Target, a Bacteroidales protein containing a co-chaperone DjlA N-terminal domain: MIQFTTYEKYAIVSVLTQIMNADGIVDPKEEEFMDNFFAEQDIKIADLENCRSMDELISQQIVMQMSVEKLKYVHSLFLSMAEVDGYLHPKEQAIINRLIKMAKMTKGISPYYSL

Starting binder, a nanobody: EVQLVESGGGVVQPGGSLRLSCAASAFSLKYYDLYWYRQAAGIERELIASITAVGSTKYVDSVKGRFTISRDNSENTMYLQMNSLRAEDTGLYYCARGYFLLKPPNPGSEDDFDYWGQGTLVTVSS

Co-folded model of the target and the binder:
Amino acid sequence: MIQFTTYEKYAIVSVLTQIMNADGIVDPKEEEFMDNFFAEQDIKIADLENCRSMDELISQQIVMQMSVEKLKYVHSLFLSMAEVDGYLHPKEQAIINRLIKMAKMTKGISPYYSL
Amino acid sequence: EVQLVESGGGVVQPGGSLRLSCAASAFSLKYYDLYWYRQAAGIERELIASITAVGSTKYVDSVKGRFTISRDNSENTMYLQMNSLRAEDTGLYYCARGYFLLKPPNPGSEDDFDYWGQGTLVTVSS
């Protein structure tokens, strides 16, 4: 149902990678999560170079500019990936919370309103 | 547990060939840039070849045209085909992986890799 543009897909992958590498250790369950997401979004190995080369701040800006419907989806996606091993690491949670708070502020929504 | 295991080393005459393997377990190679290093006695490890997740390769000048790095993601294994071996190729050969999807800031820096193999010995005897 939700359709992301090509640049939105690259931005989502870039932000997921920033979250996954927050403490320098990538869990095999996080790799499996990413593999499933790539298959779902039809993201090929060749596309990963574009994801890796996207500026970190640009990727965050693209996410923050998404519609409220898209933001609800990606917020849930980021949390699901971060919790895939049953534990939400504080550094990963902080990245997710800051990004979503900034996205709400960009749209004039209270940062404390639950998406 | 995440592991990289090198194999295929041995004793070979100058001009000979060897094929090294780097088998990965507990993770999939397909999302990682991969590297071969070698270490001669009394010398720091030297990056000799790299291959990106998309298949692009780089070599140091001393091995260009003689060594070929490759990857087989279905076998979860990276290879180094070494031809026209010389005495100066003698050393301990290590494979390494980079971080998930990230490019290391400097691929020649050992601090930018999160896992290393234990090494396989190549001896080129005259």
């Amino acid at each position: 149902m939700i359709q992301f543009t090509t640049y939105e897909k690259y931005a989502i992958v870039s932000v997921l990678t920033q979250i996954m590498n927050a403490d320098g250790i990538v869990d095999p369950k996080e790799e499996e999560f990413m593999d499933n997401f790539f298959a779902e979004q039809d993201i090929k190995i060749a596309d990963l170079e574009n994801c890796r080369s996207m500026d970190e701040l640009i990727s965050q800006q693209i996410v923050m500019q998404m519609s409220v419907e898209k933001l609800k989806y990606v917020h849930s996606l980021f949390l699901s990936m971060a919790e895939v091993d049953g534990y939400l690491h504080p550094k990963e949670q902080a990245i997710i919370n800051r990004l979503i708070k900034m996205a709400k502020m960009t749209k004039g929504i209270s940062p404390y309103y639950s998406l | 547990e995440v592991q990289l295991v090198e194999s295929g080393g041995g004793v070979v005459q100058p001009g000979g060939s060897l094929r090294l393997s780097c088998a990965a377990s507990a993770f999939s190679l397909k999302y990682y840039d991969l590297y071969w290093y070698r270490q001669a006695a009394g010398i720091e490890r030297e990056l000799i070849a790299s291959i990106t997740a998309v298949g692009s390769t780089k070599y140091v000048d001393s091995v260009k045209g003689r060594f070929t790095i490759s990857r087989d993601n279905s076998e979860n294994t990276m290879y180094l085909q070494m031809n026209s071996l010389r005495a100066e190729d003698t050393g301990l050969y290590y494979c390494a992986r980079g971080y998930f999807l990230l490019k290391p800031p400097n691929p020649g820096s050992e601090d930018d890799f999160d896992y290393w193999g234990q090494g396989t010995l190549v001896t080129v005897s005259s």

The site was largely helical, with nonpolar patches set among charged residues. Binder Y31 and L101 shared target F38 and L48, while binder K30, D33 and R97 formed salt bridges with target D35, R52 and E31, respectively. Numbering runs sequentially along each chain, without an antibody scheme.

All structures and binding effects were computed, and none was tested experimentally. Each design was made from, and compared with, the incumbent, the best binder up to that point.

## Design 1: A53E + L101Y

Binder A53, in CDR2, grazed target I45, while L101, in CDR3, lay against target F38 and L48. Adding A53E + L101Y was predicted to weaken binding. No reliable pose emerged. Either the new charge or the larger ring may have suited this nonpolar patch poorly.

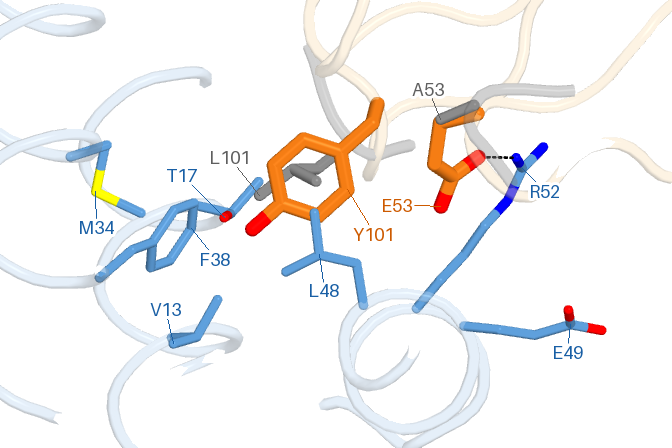
A53E + L101Y near target F38, L48 and R52, with old side chains gray, new ones orange and target residues blue. These views use one predicted model apiece and draw its polar contacts as dashes; the text goes by what most predictions agree on, which may be fewer bonds.

## Design 2: F100Y + L101E

In CDR3, F100 contacted target M20, V26, E31 and M34, and L101 covered target F38 and L48. F100Y + L101E gave a binder expected to be far looser than the incumbent. It could not be placed with confidence. Burying a hydroxyl or a carboxylate was plausibly costly, though their effects were not separated.

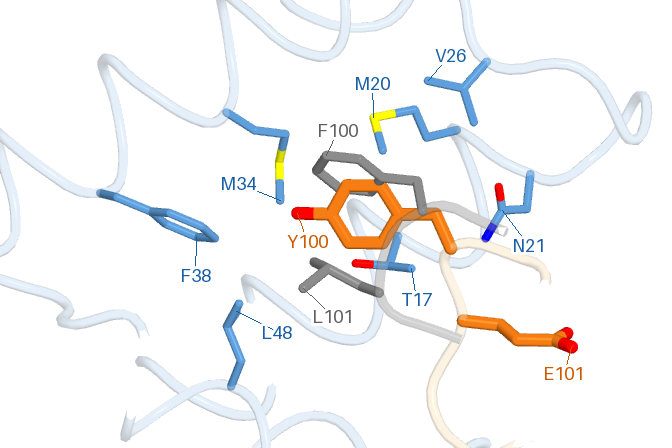
F100Y + L101E among target M20, M34, F38 and L48.

## Design 3: L101I

The binder leucine on target F38 and L48 became its isomer. With L101I, modeled binding appeared about as tight as before, and the incumbent stayed. Isoleucine kept both contacts, reached target T17 and formed a backbone hydrogen bond to target R52. Similar size and hydrophobicity probably explained the tolerance.

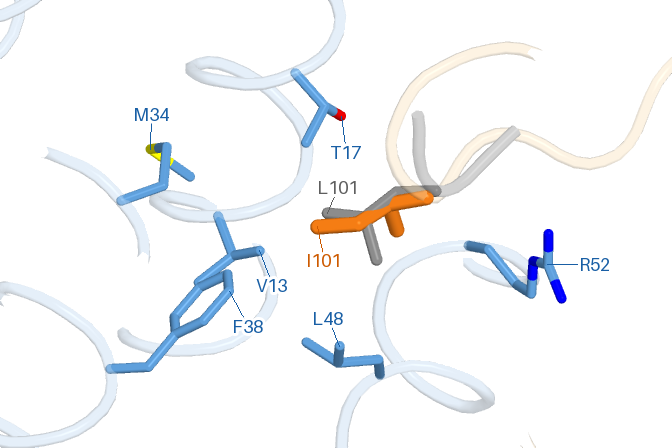
L101I beside target T17, F38, L48 and R52.

## Design 4: S28N

S28, in CDR1, only brushed target E31. The predicted consequence of S28N for complex formation was negligible. The asparagine hydrogen-bonded to target E31, but through a backbone interaction, suggesting that its side chain added little.

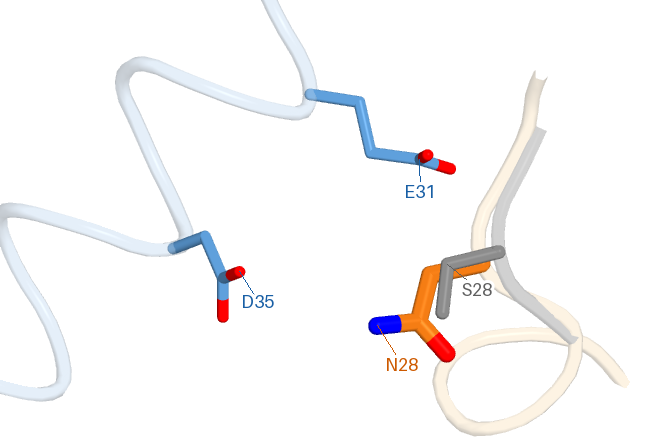
S28N near target E31 and D35.

## Design 5: Y31L + A53Q

Y31, in CDR1, hydrogen-bonded to target D35 and rested on target F38, I45 and L48; binder A53 skimmed the same I45. The computed binding call for Y31L + A53Q was a loss. No dependable pose was obtained. Removing tyrosine's ring and hydroxyl was one possible cause, but the glutamine could also have contributed.

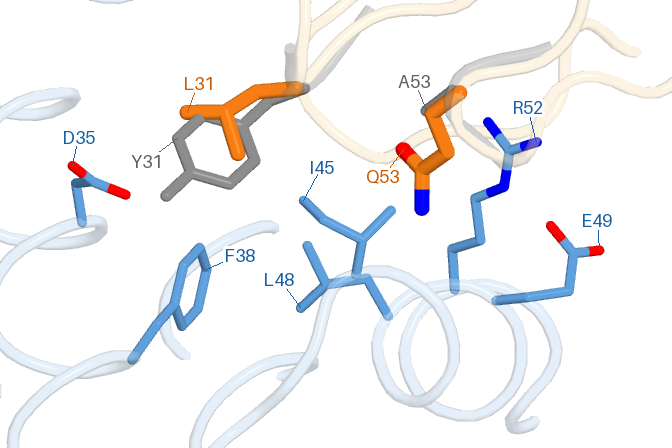
Y31L + A53Q with target D35, F38, I45 and L48.

## Design 6: L102I

L102, in CDR3, touched target T17 and N21 and made a backbone hydrogen bond to target R52. With L102I, the binder ranked alongside the incumbent in predicted affinity. Only the target N21 contact remained, so the others may have been dispensable here.

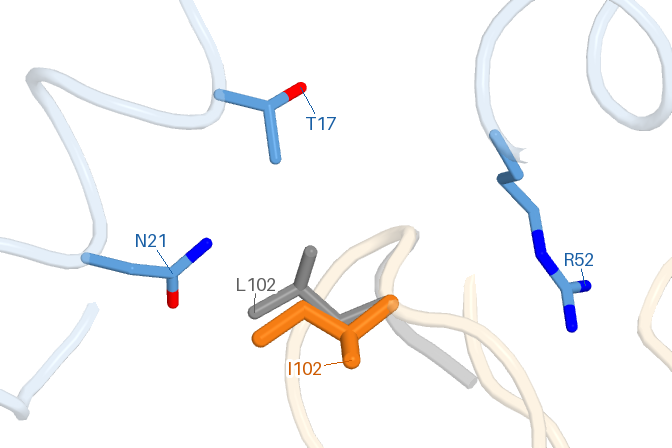
L102I next to target T17, N21 and R52.

## Design 7: A53L

The incumbent was still the starting binder, whose A53 scarcely reached target I45. Adding A53L was predicted to make binding far tighter, and this design became the incumbent. The leucine lay against target R52, and binder K103 gained a hydrogen bond to target S53. The longer nonpolar side chain probably filled space beside the arginine that alanine had left open.

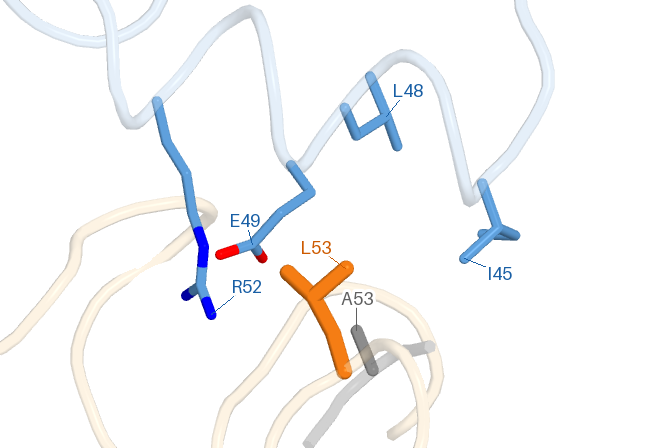
A53L among target I45, L48, E49 and R52.

## Design 8: L102I

In the new incumbent, L102 still met target T17, N21 and R52. With L102I, the modeled binder appeared to hold the target about as tightly, and the edit was not kept. Isoleucine lost target T17 but this time retained the backbone bond to R52, again suggesting that either isomer could serve.

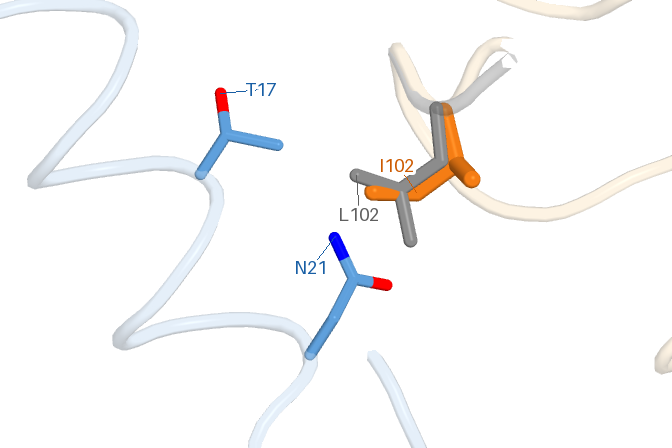
L102I beside target T17 and N21.

## Design 9: L101I + P105K

Binder L101 now rested only on target L48, while P105, further along CDR3, had no persistent target contact. The expected consequence of L101I + P105K was a gain in binding, and both edits were carried forward.

Isoleucine touched target T17, F38, L48 and R52 and made a backbone bond to R52, while binder L102 lost its own. Binder K105 made no lasting contact. Broader packing may have helped, but L101I alone had been neutral in the starting binder, so neither edit could take the credit.

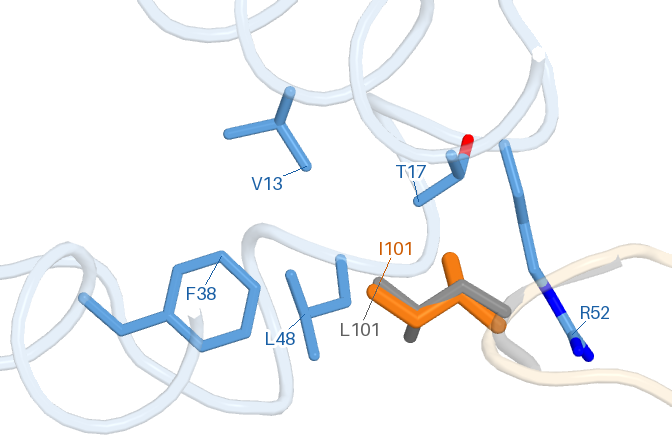
L101I among target T17, F38, L48 and R52.

## Design 10: L53S + I101L

Binder L53 leaned on target R52, and binder I101 spanned target T17, F38, L48 and R52. For L53S + I101L, the predicted binding call was a loss. Serine only grazed target E49 and R52, and leucine kept only target L48. Binder K30 also lost its salt bridge to target D35. Reduced nonpolar packing at either edited position could have been responsible.

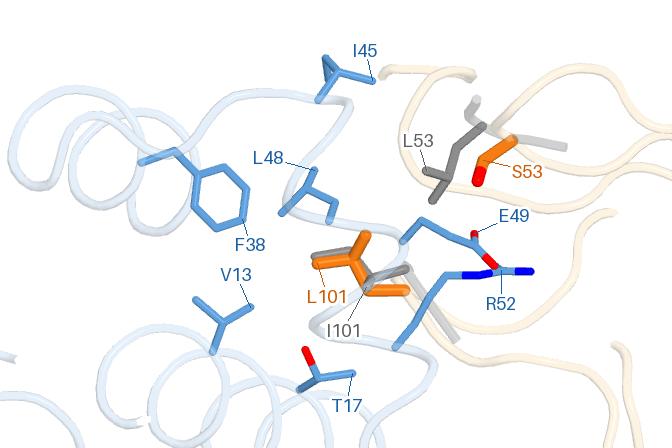
L53S + I101L near target F38, L48, E49 and R52.

## Design 11: F113V

F113, late in CDR3, made no sustained contact with the target. With F113V, the binder ranked above the incumbent in predicted affinity and replaced it. Valine made no such contact either, so the contacts did not explain the gain. An effect on loop shape was conceivable.

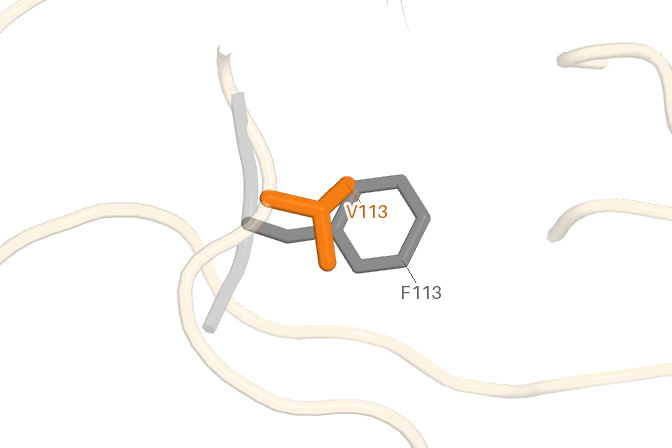
F113V, with no target residue close enough to be drawn.

## Design 12: F100R

The ring of binder F100 sat among target M20, V26, E31 and M34. Adding F100R was expected to weaken binding. Arginine formed a salt bridge with target E30 and kept the backbone bond to target N21, but of the ring's partners retained only M20. The new charge pair apparently did not repay the lost packing.

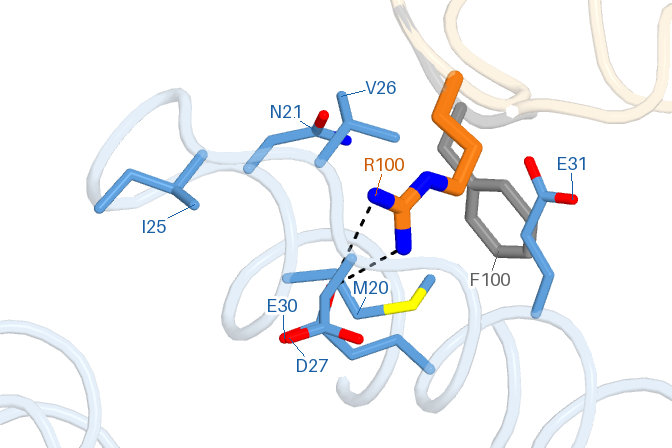
F100R with target M20, N21, V26, E30 and E31.

## Design 13: D114E

D114, in CDR3, lightly touched I25 in a target loop. D114E gave a binder predicted to be on par with the incumbent, which stayed. The longer glutamate lay against target I25 and hydrogen-bonded to its backbone, perhaps gaining no more than it paid in lost hydration and flexibility.

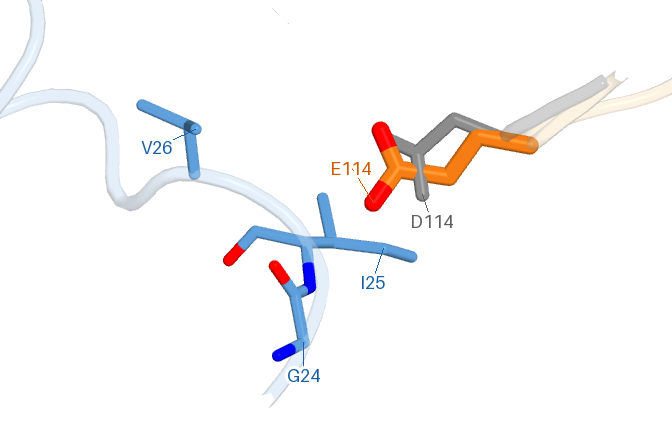
D114E beside target G24, I25 and V26.

## Design 14: Y31L

Binder Y31 combined a hydrogen bond to target D35 with packing against target F38, I45 and L48. With Y31L alone, modeled binding appeared less tight. Leucine retained only target F38, and binder I101 lost its packing against target L48 and R52. The position probably needed tyrosine's broad ring, its hydroxyl, or both.

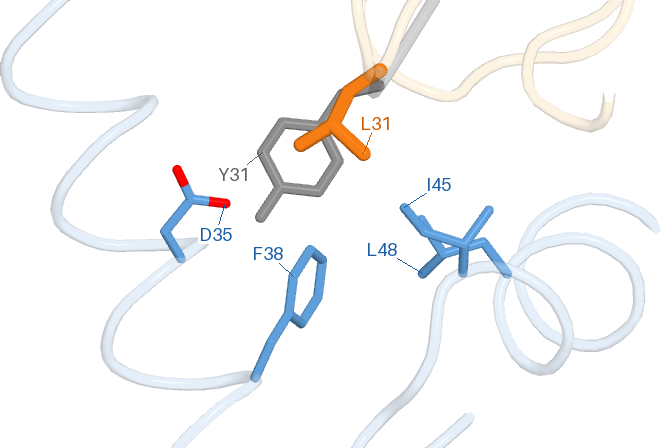
Y31L among target D35, F38, I45 and L48.

## Design 15: I101F + L102F

Binder I101 contacted target T17, F38, L48 and R52, and its neighbor L102 touched target T17 and N21. The computed consequence of I101F + L102F was a large loss of binding. Binder F101 reached target V13 and C51 but left F38, while binder F102 made only a backbone bond to target R52. Binder K30 and Y31 both lost target I45. One or both rings may have been too bulky for the loops to seat well.

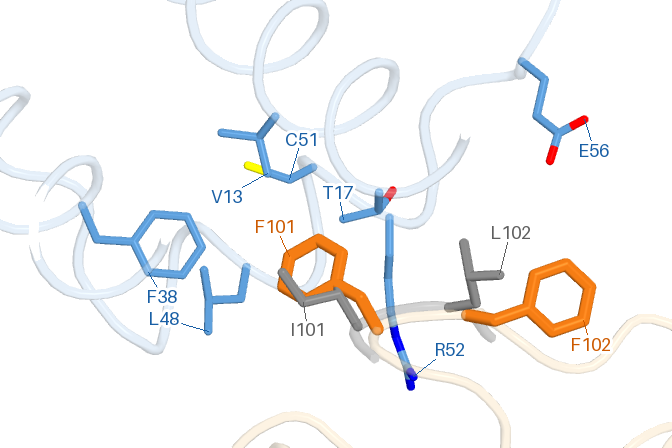
I101F + L102F near target V13, T17, F38, C51 and R52.

## Design 16: L53W

Binder L53 rested against target R52. The predicted binding call for L53W was a loss. Tryptophan covered target L48, E49 and R52 and hydrogen-bonded to E49, but binder K30 lost its salt bridge to target D35, and binder Y32 its hydrogen bond to target E31. The large ring may have won local contacts by displacing CDR1.

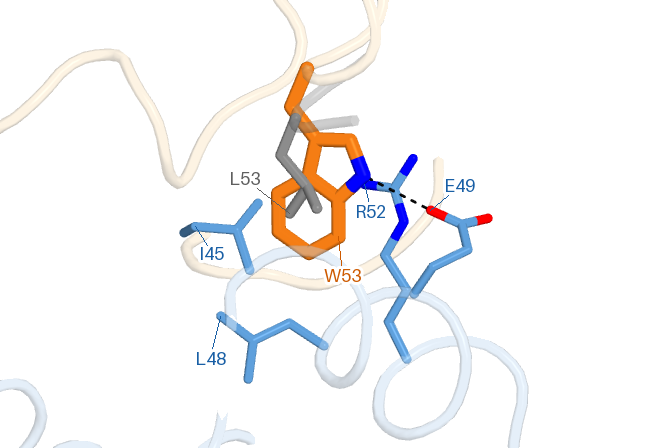
L53W beside target I45, L48, E49 and R52.

## The resulting binder and its site

The best design was design 11, which carried A53L + L101I + P105K + F113V and was predicted to bind far more tightly than the start.

Final binder: EVQLVESGGGVVQPGGSLRLSCAASAFSLKYYDLYWYRQAAGIERELIASITLVGSTKYVDSVKGRFTISRDNSENTMYLQMNSLRAEDTGLYYCARGYFILKPKNPGSEDDVDYWGQGTLVTVSS

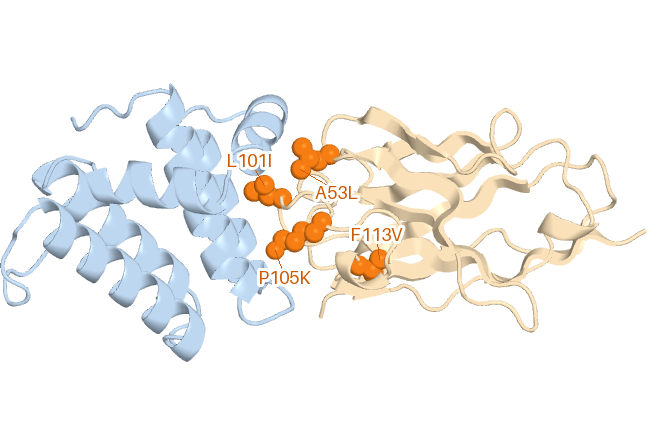
The whole final complex, with the target pale blue, the binder pale orange and side chains that differ from the start as orange spheres.

The predictions favored two aromatic anchors on the binder: tyrosine at 31, linking target D35 to the F38, I45 and L48 patch, and phenylalanine at 100, against target M20, V26 and M34. Beside these they favored medium aliphatic side chains, with leucine at 53 against target R52 and isoleucine or leucine at 101 and 102. Salt bridges from binder K30 and D33 to target D35 and R52 framed this core, though neither position was edited. Away from the contacts, valine was preferred to phenylalanine at binder position 113.

The predictions disfavored designs that put charged or polar side chains at binder positions 53, 100 or 101, or aromatic bulk at 53 or across 101 and 102, although several of these edits were seen only in pairs. Extra contacts at binder positions 28 and 114 brought no clear benefit. The favored binder filled the nonpolar patches with side chains of fitting size while keeping its polar links to target E31 and D35 intact.